The target is a putative two-component response regulator from the Rhizobium/Agrobacterium group.

Target sequence: MQPQPQLLVVEDDGLIRLDLVDMVSDLGCFAYEASTADQAVKLLEDKNSITAILTDIDMPGAINGLGLANVAHRRWPHIKVVVISGRYNPAEGILPPGAIFLTKPVSQNSVEKALSDIGLFL

Starting minibinder sequence: SNYSLEEAEKLAEEFFEAMKKRGLLEKYAKLIARHFLRNLIHYRKEGVTLKEAVDKYIDMNYETMPKSREMVEAIAEILRELV

Folding the sequences together gives this model.
């Protein structure tokens, strides 16, 4: 029996995050939640079962979702990251190896494809 | 675990109906009740009591929804009355 995948969903808008959590939950995942990159890092330090992060790129605070992806790659290289963006521009930064962008608007199908592309479902 | 899946499902159903009774649109009441149930199922694995699980869910909402304080407080009020 395969254990239920555990994700970390990072989004500062609580209603948008609720929709994202519902989408990944319908795919069979459990989602821990954070509204900032700082909260996300604390959860990653506390919960060793998290195998993927789904983060919005635009968040208030010291680092954004791209910054979070790079911190996660450095500290937890086994964790795969999907960065959600309303715009993808190569000049804005480079994702760490194994991470991908997911362009807004997101849907159940686009989230499923992104999680599959990072290898969450084997 | 200190509560059954059936106990969690029943509480989530009561929560759904209570939110609707307070005038929350069915779409949102359904989404929030599903979210609540999924967390209760997860917390069940931690060996906490049902009341402790509800308290953890309430705490998470306060921690992660600072811009929606009125909604978080209404949710907490409803859940505390049900347990």
């Amino acid at each position: 029996m395969q254990p239920q995948p555990q994700l970390l969903v990072v989004e500062d808008d609580g209603l948008i995050r609720l929709d994202l959590v519902d989408m990944v939950s319908d795919l069979g995942c459990f989602a821990y939640e954070a509204s900032t990159a700082d909260q996300a890092v604390k959860l990653l330090e506390d919960k060793n079962s998290i195998t993927a992060i789904l983060t919005d790129i635009d968040m208030p605070g010291a680092i954004n979702g791209l910054g979070l992806a790079n911190v996660a790659h450095r500290r937890w290289p086994h964790i795969k990251v999907v960065v959600i963006s309303g715009r993808y521009n190569p000049a804005e930064g480079i994702l760490p190896p194994g991470a991908i962008f997911l362009t807004k608007p997101v849907s159940q199908n686009s989230v499923e494809k992104a999680l599959s592309d990072i290898g969450l479902f084997l | 675990s200190n509560y059954s899946l059936e106990e969690a499902e029943k509480l989530a159903e009561e929560f759904f109906e209570a939110m609707k009774k307070r005038g929350l649109l069915e779409k949102y009441a359904k989404l929030i009740a599903r979210h609540f149930l999924r967390n209760l199922i997860h917390y069940r694995k931690e060996g906490v009591t049902l009341k402790e699980a509800v308290d953890k869910y309430i705490d998470m909402n306060y921690e992660t929804m600072p811009k929606s304080r009125e909604m978080v407080e209404a949710i907490a009020e409803i859940l505390r009355e049900l347990v």

All the structures and outcomes described here are computed predictions, and none has been measured in an experiment.

The first mutant, Asn39Leu in helix 2 of the binder, ranks about the same as the starting design. Asparagine only grazes the target's Phe30, whereas leucine rests against the ring, and the binder's Arg38 settles against the target's Asp22. Leucine is a reasonable partner for an aromatic ring, but the added contact brings no clear benefit, so the starting design remains the current lead.

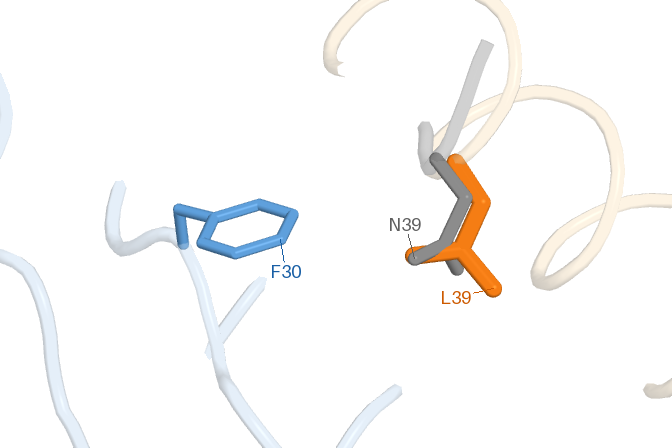
Asn39Leu beside the target's Phe30, with the old side chain in gray, the new one in orange and target residues in blue. In every panel, a dashed line is a polar contact in that particular model; the text follows the consensus of the predictions, so the two can differ.

Arg34Asp, also in helix 2, ranks worse. The arginine forms salt bridges with the target's Asp22 and Asp26, and aspartate replaces them with a negative charge close to Asp22. The binder's Arg38 loses its own bridge to Asp26 as well. Repulsion from this acidic patch probably contributes to the drop.

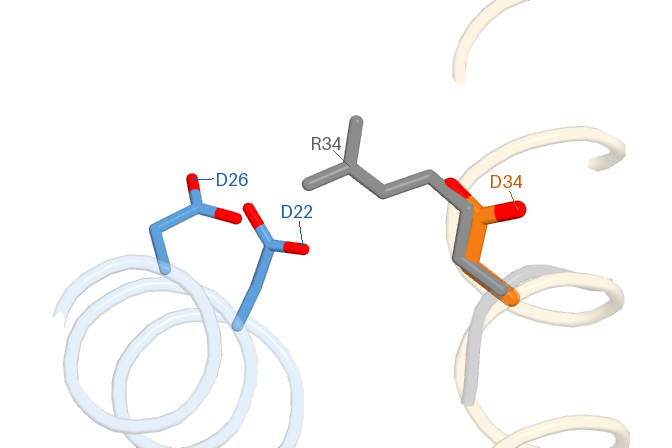
Arg34Asp with the target's Asp22 and Asp26.

In helix 3, Thr64Ser ranks far worse than the current lead. Both residues hydrogen bond to the target's Arg17 through backbone and side chain, so the contacts do not explain the loss. Threonine's extra methyl group may help hold the local geometry in place.

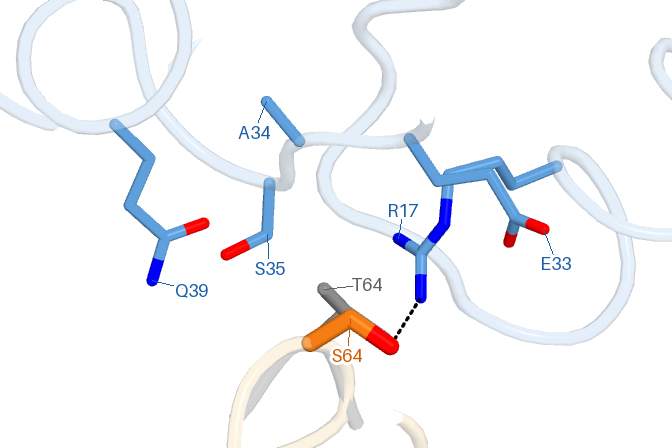
Thr64Ser among the target's Arg17, Glu33, Ala34, Ser35 and Gln39.

Ile32Arg ranks better and becomes the current lead. From helix 2, isoleucine hardly reaches the target's Leu18, while arginine packs against it, although the binder's Met71 loses its contact with the target's Leu15. No new salt bridge appears, which suggests that the useful feature is arginine's reach, with its long aliphatic stem able to lie against a leucine.

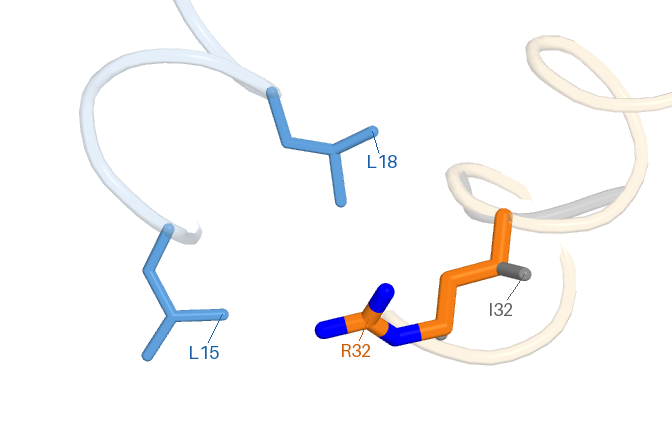
Ile32Arg next to the target's Leu15 and Leu18.

With His42Val, further along helix 2, the design ranks far worse. Histidine lies against the target's Phe30 and hydrogen bonds to its Tyr32. Valine keeps the Phe30 contact but has no polar group to make the bond, and that seems the likely cost. New packing of the binder's Tyr28 against the target's Leu15 and Leu18 does not make up for it.

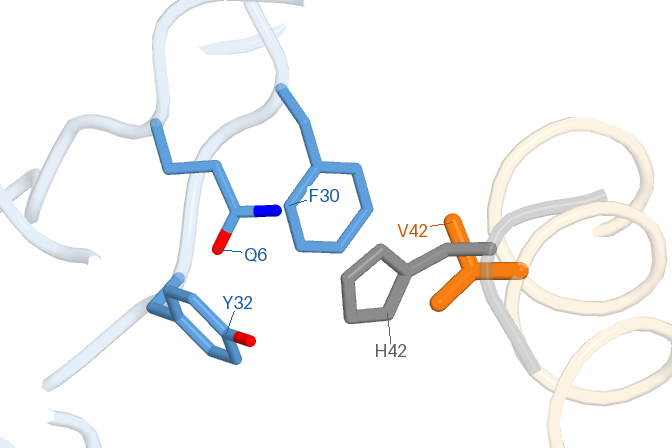
His42Val with the target's Gln6, Phe30 and Tyr32.

Ser68Glu, in the loop after helix 3, ranks better and joins Arg32 in the current lead. Serine has no lasting contact with the target, but glutamate reaches the backbone of the target's Gly14 and hydrogen bonds to it. The salt bridge from the binder's Lys67 to the target's Asp12, seen in the starting design, is also regained. These gains apparently outweigh placing a negative charge near the target's Asp13.

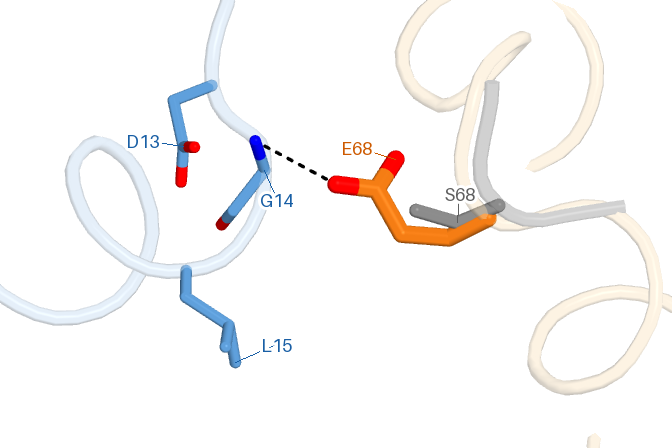
Ser68Glu alongside the target's Asp13, Gly14 and Leu15.

Next door in the same loop, Lys67Tyr ranks far worse. The salt bridge to the target's Asp12 disappears, and tyrosine finds no stable partner in its place. Although the binder's Tyr28 gains contact with the target's Leu18, the result suggests that this acidic target loop needs a positive charge facing it.

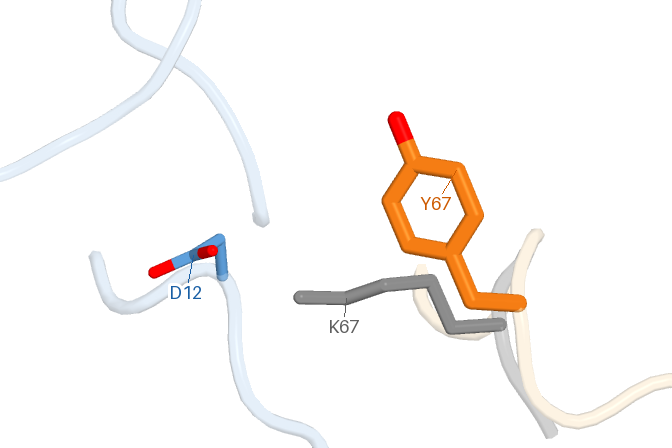
Lys67Tyr and the target's Asp12.

The loop mutation Met65Ala ranks worse. Methionine lies over the target's Gly14, where the lack of a side chain lets a neighbor come close, while alanine only brushes the target's Arg17. The binder's Thr64 picks up contact with the target's Glu33, but the shorter side chain presumably leaves the loop less well packed.

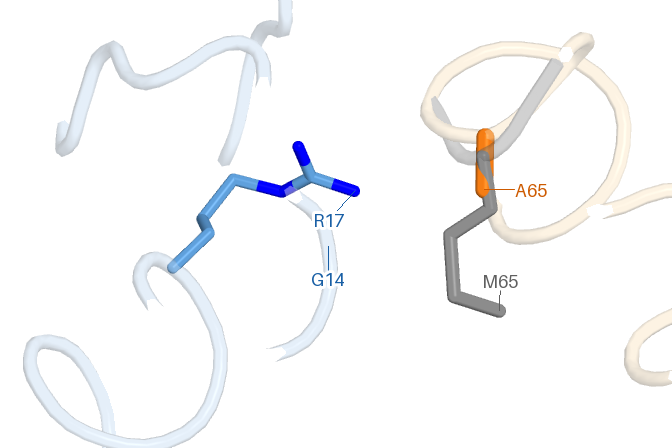
Met65Ala near the target's Gly14 and Arg17.

Arg34Tyr leaves the ranking essentially unchanged and is not kept. Tyrosine gives up the salt bridges to the target's Asp22 and Asp26 and makes no persistent contact of its own. The bridges therefore look dispensable in this design, and the earlier penalty for aspartate more likely comes from adding a negative charge than from removing a positive one.

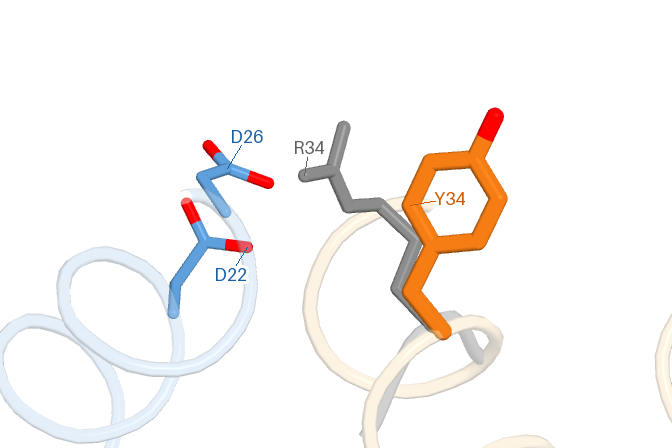
Arg34Tyr with the target's Asp22 and Asp26.

Lys45Tyr, toward the end of helix 2, ranks level with the current lead, which stays as it is. Lysine skims the target's Gln4, whereas tyrosine leans on its Met1 and Gln2. Chain ends are often mobile, which may be why packing against this one earns so little.

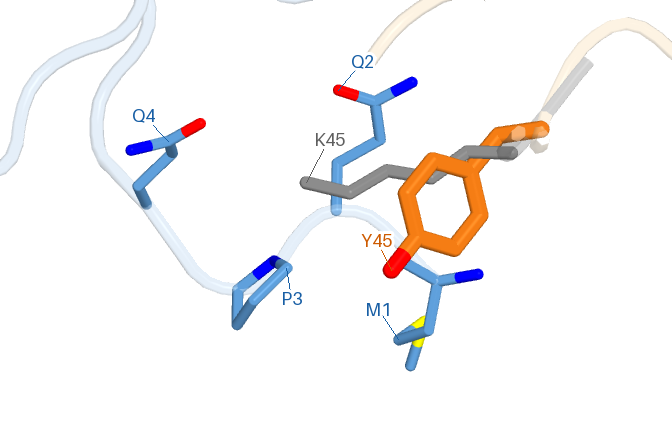
Lys45Tyr beside the target's Met1, Gln2, Pro3 and Gln4.

The Asn39Ile mutant ranks far worse. In the current lead the asparagine sits against the target's Phe30, and isoleucine does too, but the binder's distant Glu68 loses its hydrogen bond to the target's Gly14. Since leucine is tolerated here in the starting design, hydrophobicity alone is an unlikely cause. Isoleucine branches close to the backbone and may shift how the helix sits on the target.

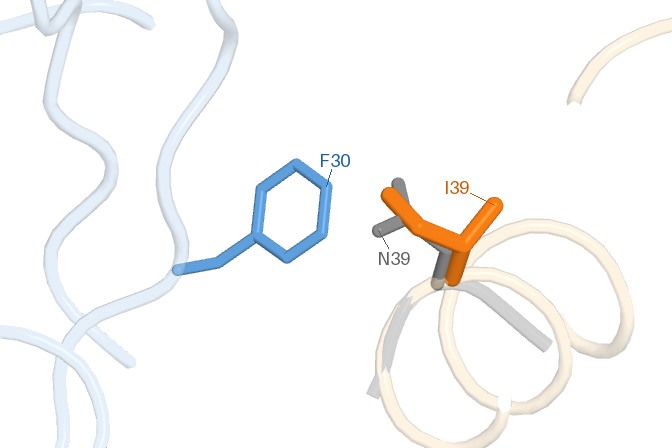
Asn39Ile and the target's Phe30.

Thr64Gln also ranks far worse than the current lead. Glutamine trades the hydrogen bonds to the target's Arg17 for a bond to the backbone of its Glu33 and packing against its Glu33 and Leu43. Elsewhere, the binder's His42 loses its bond to the target's Tyr32, and the binder's Glu68 is no longer close to the target's Asp13. Taken with the serine result, this points to a site that fits threonine's particular size and shape.

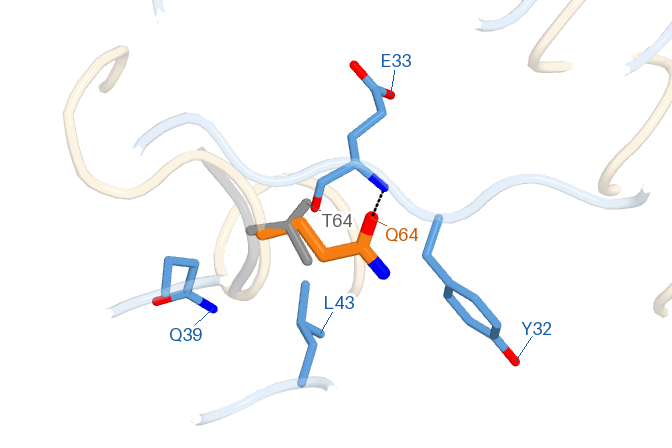
Thr64Gln with the target's Tyr32, Glu33, Gln39 and Leu43, the old binder superimposed on the new pose.

His35Met, in the middle of helix 2, ranks far worse. Histidine packs against the target's Leu18 and Glu33 and hydrogen bonds to that glutamate. With methionine the binder cannot be placed reliably on the target, so there are no new contacts to interpret. A flexible, nonpolar side chain is plausibly a poor substitute for a ring that provides both packing and a directional bond.

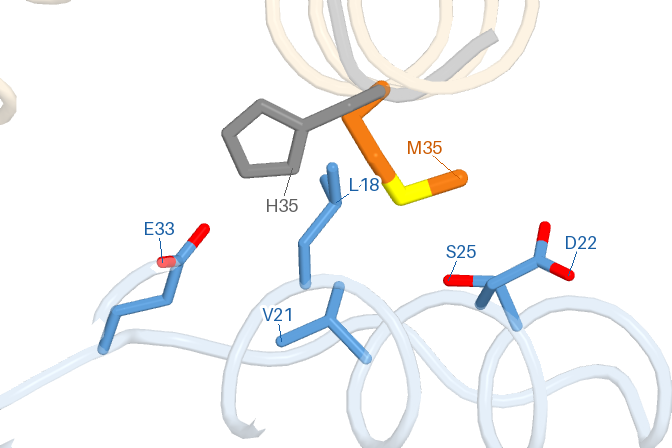
His35Met among the target's Leu18, Val21, Asp22, Ser25 and Glu33.

Introducing His42Asp makes the design rank far worse. Histidine's contact with the target's Phe30 and its bond to the target's Tyr32 give way to a complex whose arrangement is uncertain. Aspartate is shorter, negatively charged and has no ring, so polarity by itself seems insufficient at this position.

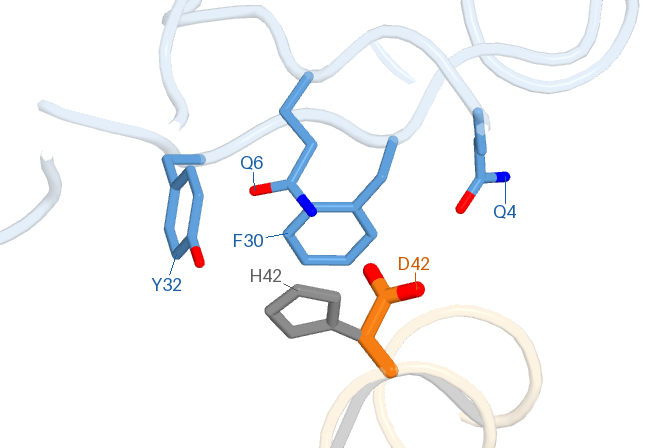
His42Asp overlaid on the earlier design's pose, with the target's Gln4, Gln6, Phe30 and Tyr32.

Lys45Arg makes no appreciable difference to the ranking and is not carried forward. The positive charge stays, and a glancing contact with the target's Gln4 becomes an equally faint one with its Gln6. As with tyrosine, the position behaves like a tolerant edge of the interface.

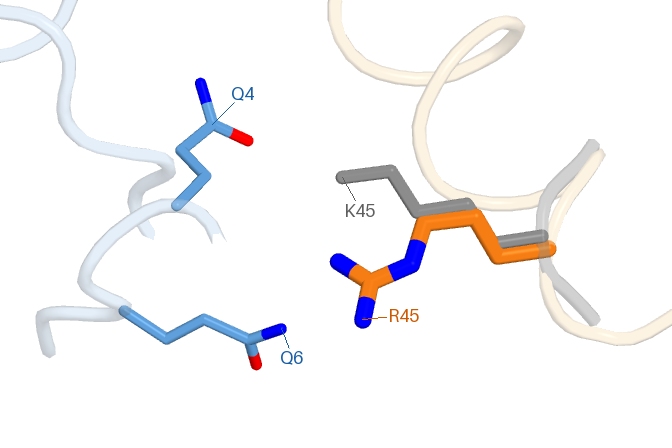
Lys45Arg near the target's Gln4 and Gln6.

Arg38Asn, in helix 2, ranks better, so the current lead now carries it along with Arg32 and Glu68. Arginine bridges to the target's Asp22 and Asp26 and rests on its Ser25, whereas asparagine simply hydrogen bonds to Ser25. The binder's Arg34 also loses its bridge to Asp26. A short, neutral side chain may fit this spot more comfortably than a long, charged one, though the contacts alone would not predict the gain.

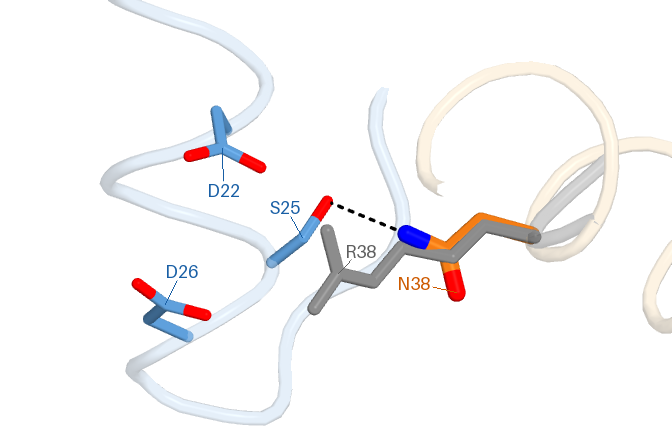
Arg38Asn with the target's Asp22, Ser25 and Asp26.

Against this current lead, His42Pro ranks far worse. Histidine now packs against both Phe30 and Tyr32 of the target and hydrogen bonds to the latter, while proline retains only the Phe30 contact. Proline can also distort a helix, but the valine and aspartate results suggest that losing histidine's fit is damaging enough.

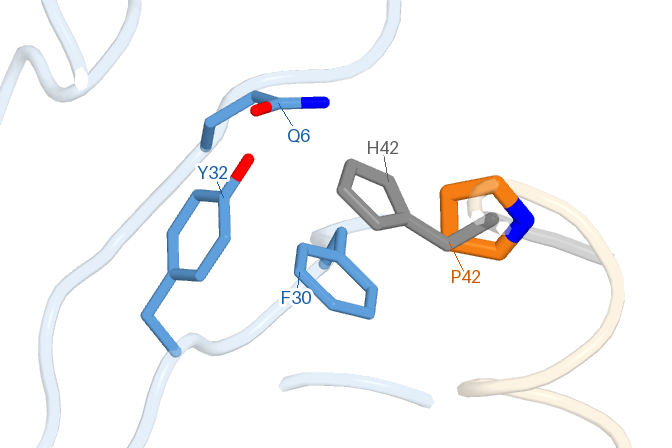
His42Pro beside the target's Gln6, Phe30 and Tyr32.

Tyr28Glu, early in helix 2, ranks worse. Tyrosine lightly touches the target's Leu15 and Leu18, and glutamate keeps only a marginal contact with Leu15. The binder's His42 also stops packing against the target's Tyr32. A carboxylate is probably a poorer neighbor for these leucines than an aromatic ring, even a loosely placed one.

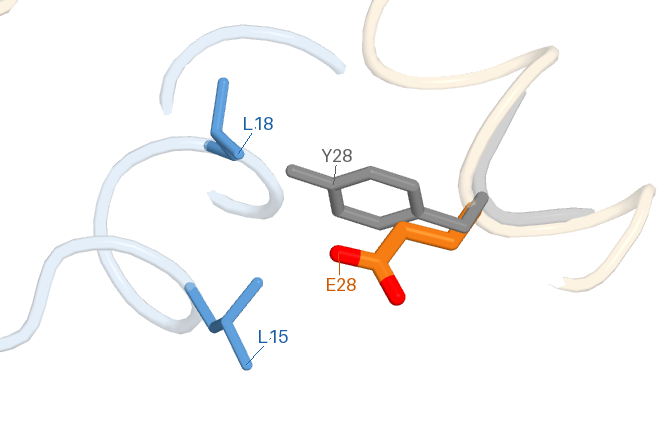
Tyr28Glu next to the target's Leu15 and Leu18.

The Arg34Lys mutant ranks on a par with the current lead, so arginine stays. Arginine here forms a salt bridge only with the target's Asp22, while lysine reaches both Asp22 and Asp26. The extra bridge brings no evident advantage, in keeping with the tyrosine result at this position.

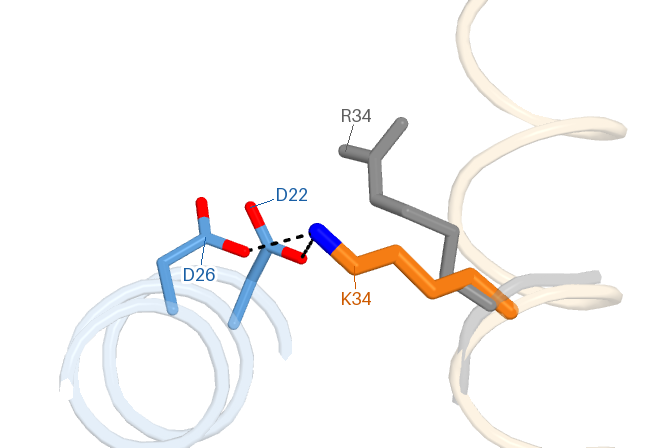
Arg34Lys with the target's Asp22 and Asp26.

The best design overall is Ile32Arg + Arg38Asn + Ser68Glu. It ranks far better than the starting design, and its interface is predicted with confidence.

Final sequence: SNYSLEEAEKLAEEFFEAMKKRGLLEKYAKLRARHFLNNLIHYRKEGVTLKEAVDKYIDMNYETMPKEREMVEAIAEILRELV

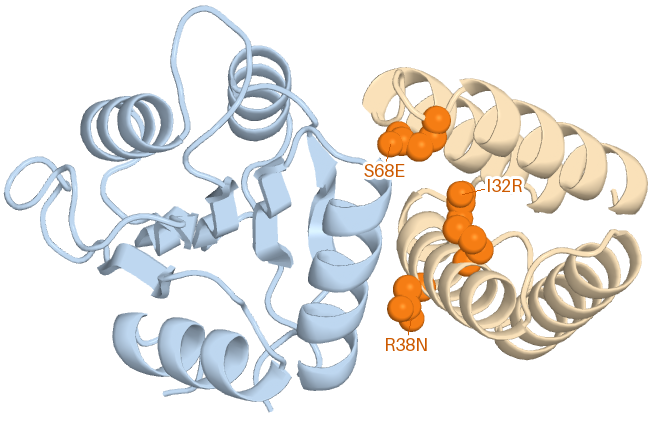
The whole final complex, with the target in pale blue, the binder in pale orange and the side chains of Ile32Arg + Arg38Asn + Ser68Glu as orange spheres.

The predictions favor a binder anchored by His35, His42 and Thr64. His35 packs against the target's Leu18 and hydrogen bonds to its Glu33, while His42 meets the target's Phe30 and Tyr32 with a similar combination of packing and bonding. Thr64 holds the target's Arg17, and even serine cannot stand in for it. In the binder's adjoining loop, the preferred residues are a positive Lys67 facing the target's Asp12, a Glu68 that reaches the backbone of the target's Gly14, and a sizable nonpolar Met65, which in the final design lies against the target's Leu18.

Along helix 2, the models favor covering that same leucine with the binder's Leu31 and a long side chain such as Arg32, keeping Tyr28 nearby, and offering the target's Ser25 a short hydrogen-bonding partner such as Asn38. Salt bridges to the target's Asp22 and Asp26 appear to add little, as do contacts from binder position 45 to the target's N-terminal tail. The binder changes to avoid, on these predictions, are acidic residues at 28 or 34, isoleucine at 39, trimming Met65 to alanine, removing the charge at 67, and replacing either histidine or Thr64.